Q: The target is UPF0102 protein SAMN05421659_11636 from Bacillota, possibly just one domain: MALNKRVIGAIWEQAAINYLKNIGYEILETNYRCRIGEIDIIAKDEEYFVFIEVKYRKTSFMGDPFDAINSKKQNTIRKTASYYLLCHNLGENTPCRFDAVGILGITITLIKDAF

The starting design is a 74-residue minibinder: SKKEEYEKMADEFDDLLEKFVEEYTKELLEELFEKIYELAKLQYEINGDSDAAKNFNIFASMLKEEYEEHKKQQ

Co-folded model of the target and the binder:
Amino acid sequence: MALNKRVIGAIWEQAAINYLKNIGYEILETNYRCRIGEIDIIAKDEEYFVFIEVKYRKTSFMGDPFDAINSKKQNTIRKTASYYLLCHNLGENTPCRFDAVGILGITITLIKDAF
Amino acid sequence: SKKEEYEKMADEFDDLLEKFVEEYTKELLEELFEKIYELAKLQYEINGDSDAAKNFNIFASMLKEEYEEHKKQQ
């Protein structure tokens, strides 16, 4: 049961990665972790460093496949992204963006500048 | 509605996927391909965009690779 959830989660995450590549994102890292938090996907979209949260929905879905990412998680992702940029000697003027990918069934939806 | 039909079929896909990662049979892989095709068709009817074909290809190729990778580990 736990192994199956991990495999399924990896399938969902790889689907998001493949989608982002197909629309022109360059994938830099996956499952980035540090003491501050985690970021599912770090990518480059033209000049932007993009920090991406992937959400998978079971089918009690009503309306938009994305519920808003709660503010606590958003703040953690922002702090983790700042640490990533610092560790890579990327300056304060480095363009960055926070995107979200939602998956329902096989439908993959990207929201640029989601938070 | 078509959205409700999609959500029901997405439930069926999710259940089938769970069964596939437990059993890794060619029969379940073929059932997954049929379900992905049906979902892609509904996605196109609802959204009217080319992402449906892209999503079909993404999931079909990933599931095939997962099946082949599991076979190599047997």

Where do they meet?

A: The binder's three helices cover a target helix bearing Ile8, Ile11, Trp12, Ala15 and Tyr19, and the strands and turn around target Leu104 to Ile108. Binder helix 1 also reaches the target's Thr59 to Phe61 loop. All structures and binding outcomes here are computational predictions, not measurements.

Q: What do the binder mutations Asp11→Leu and Phe13→Asn do?

A: The variant ranks far lower, with no reliable docked arrangement. In the starting design, which remains the current lead, Asp11 meets target Thr59 and Phe13 covers target Gly105 and Ile106. Replacing that ring with a small polar amide is the likelier problem.

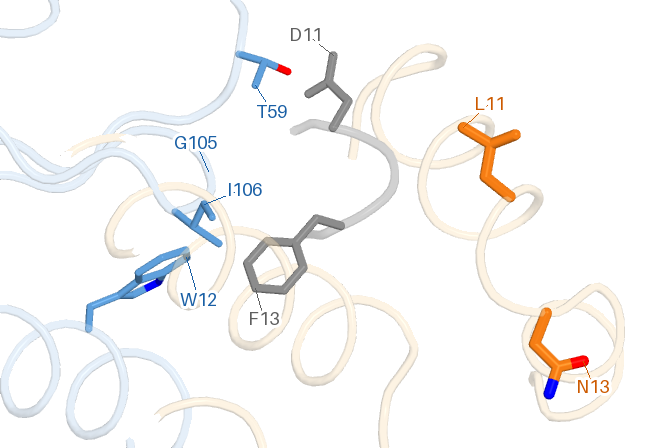
Phe13→Asn and Asp11→Leu, overlaid on the earlier pose near target Thr59, Gly105 and Ile106, with old side chains gray, new ones orange and target residues blue. Each close-up shows one of several predicted models, with close polar atoms joined by dashes; the text counts only contacts that most of the models share.

Q: And Asp11→Glu, Asp14→Gln and Glu66→Tyr?

A: The ranking is essentially unchanged, so the lead stays. Glu11 keeps target Thr59, while Gln14 and Tyr66 turn glancing contacts with target Lys58 and Ile11 into fuller ones. Added contact need not bring a gain.

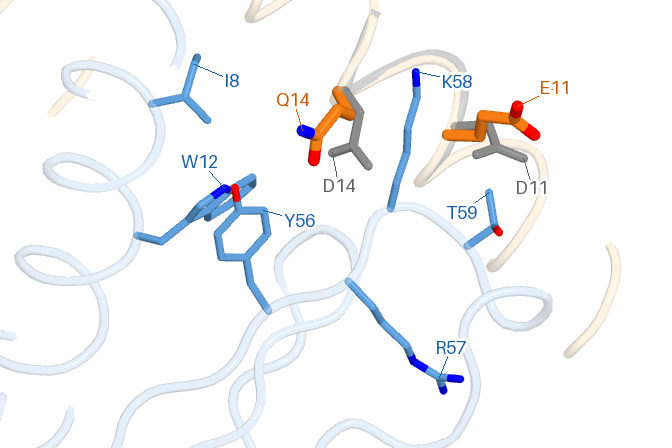
Asp14→Gln and Asp11→Glu near target Lys58 and Thr59.

Q: What about Asp14→Asn with Phe59→Glu?

A: These are expected to reduce affinity sharply, and are dropped. Asn14 gains a hydrogen bond to target Tyr56. But Phe59, in helix 3, nestled among target Trp12, Ala15, Ile106 and Ile108, and Glu59 retains only Ile106. A charge probably suits this hydrophobic pocket poorly.

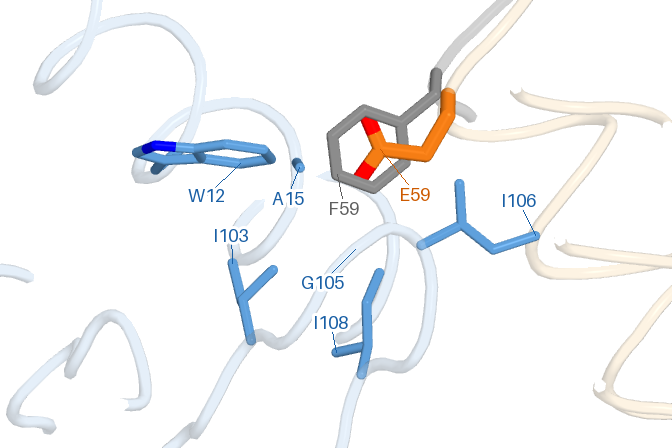
Phe59→Glu amid target Trp12, Ala15, Ile106 and Ile108.

Q: How do Gln43→Glu, Asn55→His and Glu66→Met fare?

A: This variant ranks higher and becomes the current lead. Glu43 preserves the hydrogen bond to target Thr107. His55 shifts its backbone hydrogen bond from target Ile106 to Ile108, and its ring also reaches Tyr19 and Thr107. Met66 rests against target Ile11. The broader histidine contact may help, but no mutation is isolated.

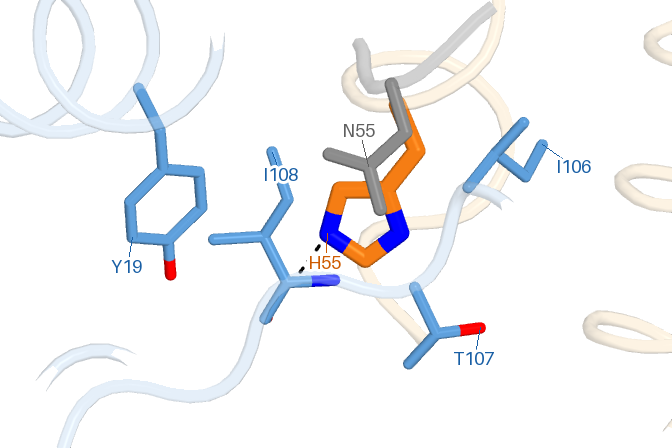
Asn55→His beside target Tyr19, Ile106, Thr107 and Ile108.

Q: What happens with Asp11→Tyr, Leu17→Phe and Ala40→Phe?

A: It ranks level with the lead, which stands. Tyr11 gives up a hydrogen bond to target Thr59. Phe17 keeps target Ile11 but loses Ile8 and Trp12, and Phe40, like alanine, only grazes target Ile106. The bigger rings find little extra surface.

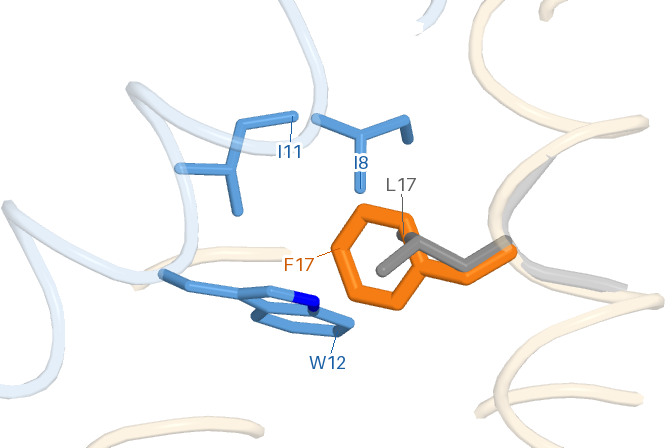
Leu17→Phe near target Ile8, Ile11 and Trp12.

Q: And Ile36→Phe with Met62→Asn?

A: A large drop in affinity is expected, so neither is kept. Phe36 still meets target Ile106. Met62 lay along target Ile11, Gln14 and Ala15, whereas Asn62 just brushes Gln14. Losing nonpolar cover there is a plausible cause, though the bulkier Phe36 could contribute.

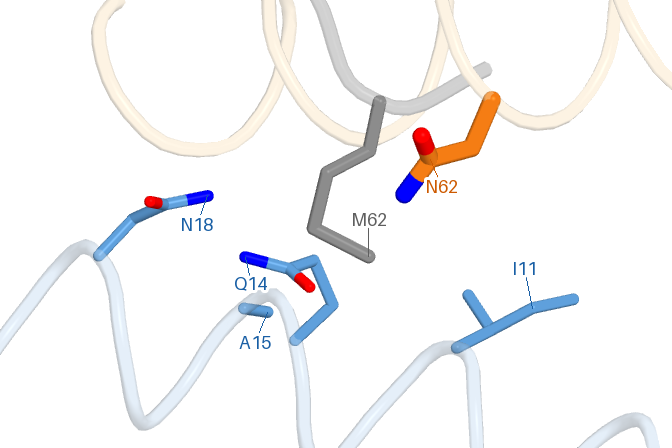
Met62→Asn opposite target Ile11, Gln14 and Ala15.

Q: What comes of Tyr6→Leu and Glu18→Tyr?

A: The rank hardly moves, and the lead is retained. Leu6 forfeits tyrosine's hydrogen bonds to target Leu104, Ile106 and Thr107. Tyr18 loses the salt bridge to target Lys58, keeps Ile8 and adds Asn4. Either those polar links matter little, or new contacts compensate.

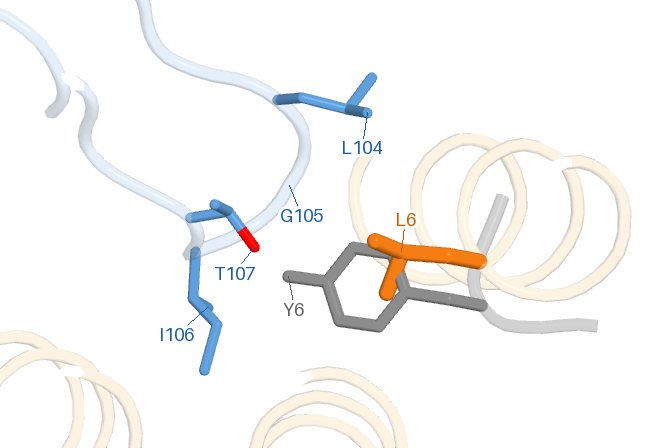
Tyr6→Leu beside target Leu104 to Thr107.

Q: How about Val21→Ile and Glu22→Gln?

A: No real change in affinity is expected, and neither is adopted. Ile21 adds target Asn4 to valine's contacts with Val7 and Ile8, while Gln22 loses the hydrogen bond to Asn4. This end of helix 1 seems to accept conservative swaps.

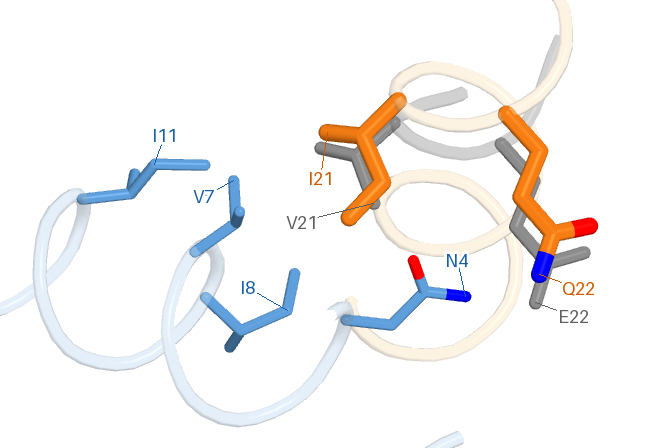
Val21→Ile and Glu22→Gln near target Asn4, Val7 and Ile8.

Q: What do Phe13→Met, Glu18→Lys and Ile58→Leu do?

A: Together they rank lower and are set aside. Met13 keeps target Trp12, Gly105 and Ile106, and Leu58 adds target Ile108 to Ala15, Asn18 and Tyr19, so those contacts don't explain the drop. Lys18 replaces the salt bridge to target Lys58 with a like charge, which may repel it.

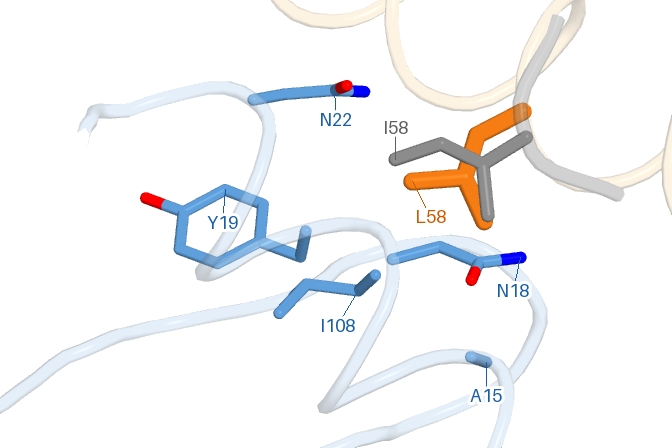
Ile58→Leu near target Ala15, Asn18, Tyr19 and Ile108.

Q: And Asp11→Lys with Lys54→Ile?

A: The result is a near tie, leaving the lead in place. Lys11 lets go of target Thr59, and Ile54 keeps target Tyr19 but loses the hydrogen bond to Asn22. Both links appear dispensable.

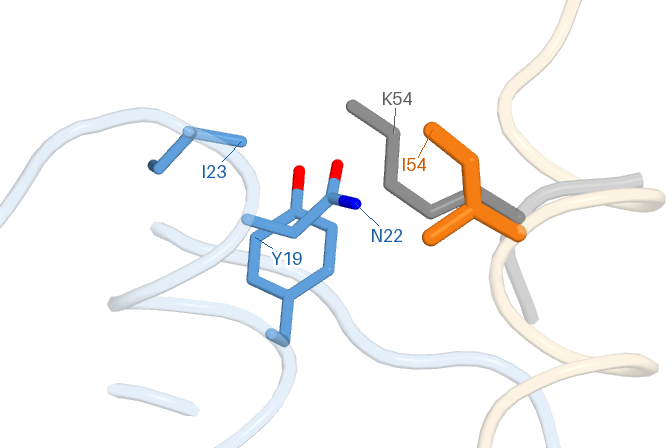
Lys54→Ile near target Tyr19 and Asn22.

Q: How does Asp14→Lys with Met62→Ile compare?

A: It is expected to enhance affinity, and becomes the current lead. Residue 14 switches from target Lys58 to Tyr56. Ile62 keeps target Gln14 and Ala15 but not Ile11, and nearby binder Ile58 gains target Ile108. Lysine's long chain may suit the aromatic ring, or isoleucine may seat helix 3 better; their shares can't be separated.

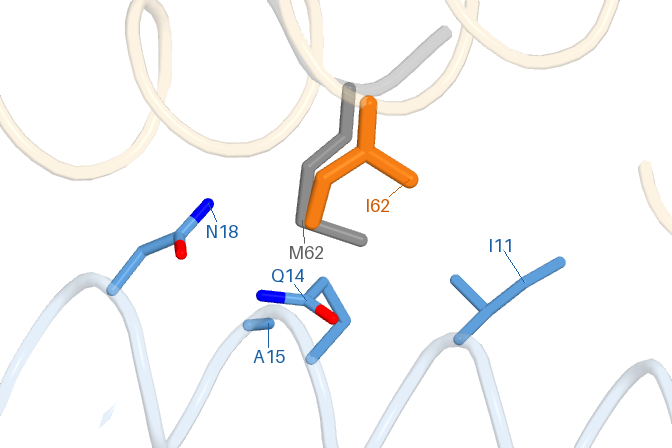
Met62→Ile opposite target Ile11, Gln14 and Ala15.

Q: What about Leu16→Ile, Ala53→Ile and Met66→Leu?

A: They rank about the same and aren't carried forward. Positions 16 and 53 have no lasting target contact before or after, and Leu66 covers target Ile11 as methionine did.

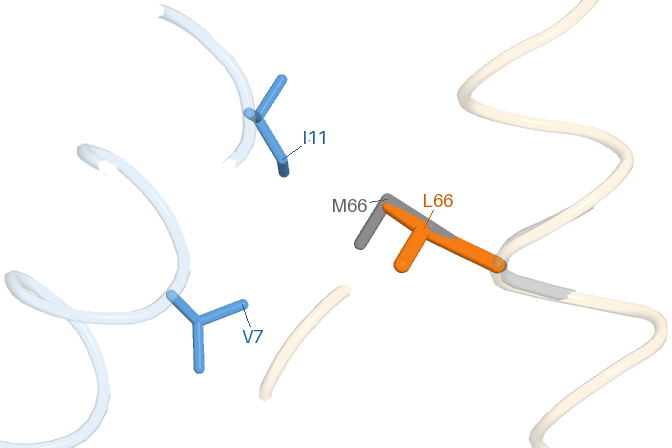
Met66→Leu near target Val7 and Ile11.

Q: And Glu7→Tyr, Glu18→Ser and Val21→Thr?

A: This variant ranks much lower, so the lead holds. Tyr7 loses glutamate's contacts with target Thr59 to Phe61, including a hydrogen bond to the Ser60 backbone. Ser18 leaves target Ile8, and Thr21 trades target Asn4, Val7 and Ile8 for a faint touch on Ile11. Helix 1 probably suffers from loosening at both ends.

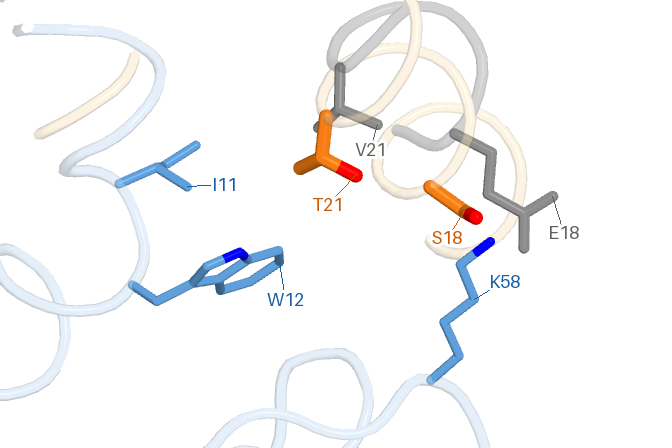
Val21→Thr and Glu18→Ser near target Ile11, Trp12 and Lys58, with the old binder overlaid on the new pose.

Q: What follows from Asp51→Leu and Lys54→Val?

A: Expected affinity stays much the same, as does the lead. Leu51 loses a marginal contact with target Tyr19. Val54 gives up Tyr19 and the hydrogen bond to target Asn22, again suggesting that this edge contributes little.

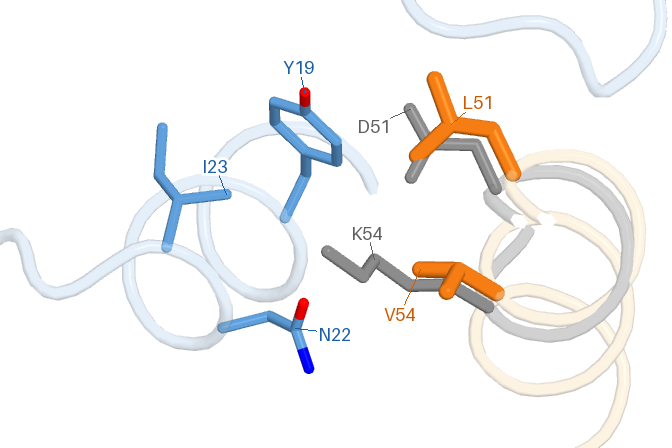
Lys54→Val and Asp51→Leu near target Tyr19 and Asn22.

Q: How do Glu7→Phe, Glu18→Gln and Ile58→Ala fare?

A: They are expected to reduce affinity and are left out. Phe7 leaves the target's Ser60 loop for Leu104, and Gln18 only skims target Asn4 and Ile8. Ala58 forms a backbone hydrogen bond with target Asn18 but no longer fills the space by Ala15, Tyr19 and Ile108. Any of these losses could matter.

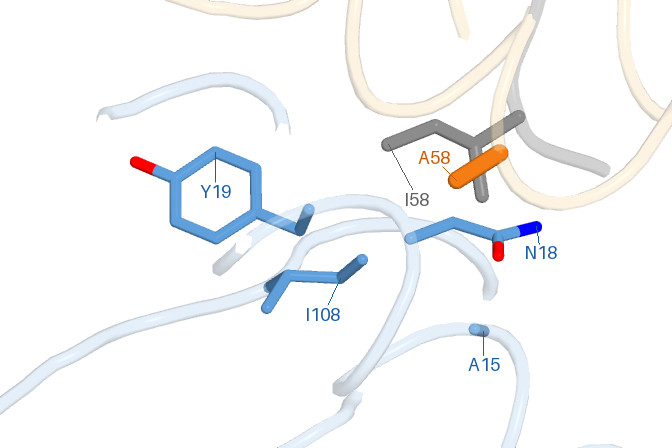
Ile58→Ala near target Ala15, Asn18, Tyr19 and Ile108.

Q: And Tyr6→Phe, Leu39→Lys and Glu43→Leu?

A: The variant ranks far lower, without a dependable binding position, and is discarded. In the lead, Tyr6 hydrogen-bonds to the target's turn, Leu39 leans on target Ile106, and Glu43 hydrogen-bonds to target Thr107. Since Leu6 was tolerated, suspicion falls on helix 2: a charge beside Ile106, or removing the other polar partner of Thr107.

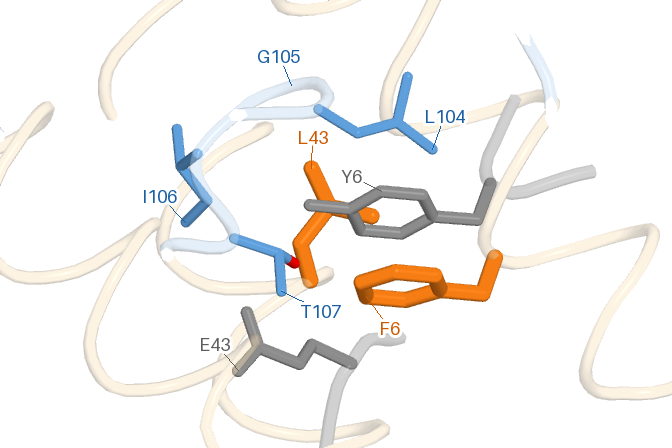
Tyr6→Phe and Glu43→Leu, overlaid on the earlier pose beside target Leu104 to Thr107.

Q: Which design ranks highest overall?

A: The one carrying Asp14→Lys, Gln43→Glu, Asn55→His, Met62→Ile and Glu66→Met, which ranks above the start and has a confidently predicted interface: SKKEEYEKMADEFKDLLEKFVEEYTKELLEELFEKIYELAKLEYEINGDSDAAKHFNIFASILKEMYEEHKKQQ

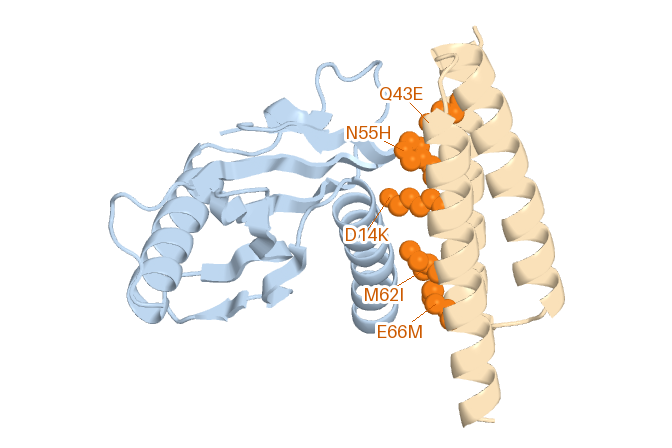
The final complex, with the target pale blue, the binder pale orange and side chains changed from the start as orange spheres.

Q: So what does this target want from a binder?

A: The predictions favor a hydrophobic center, though every variant combined mutations, so individual roles are inferred. That means aromatic binder residues at 13 and 59 against target Trp12 and Ile106, aliphatic ones at 36 and 39 beside Ile106, and nonpolar ones at 21, 58 and 62 along the target helix.

Around that center, they favor binder His55 at target Ile108, a hydrogen-bonding residue at 43 for target Thr107, Glu7 at the target's Ser60 loop, and Lys14 against target Tyr56. Binder positions 11, 51, 54 and 66 look permissive. The changes to avoid are putting polar or charged side chains into the center, shrinking residue 58, and stripping helix 1 of its contacts with target Ile8 and the Ser60 loop.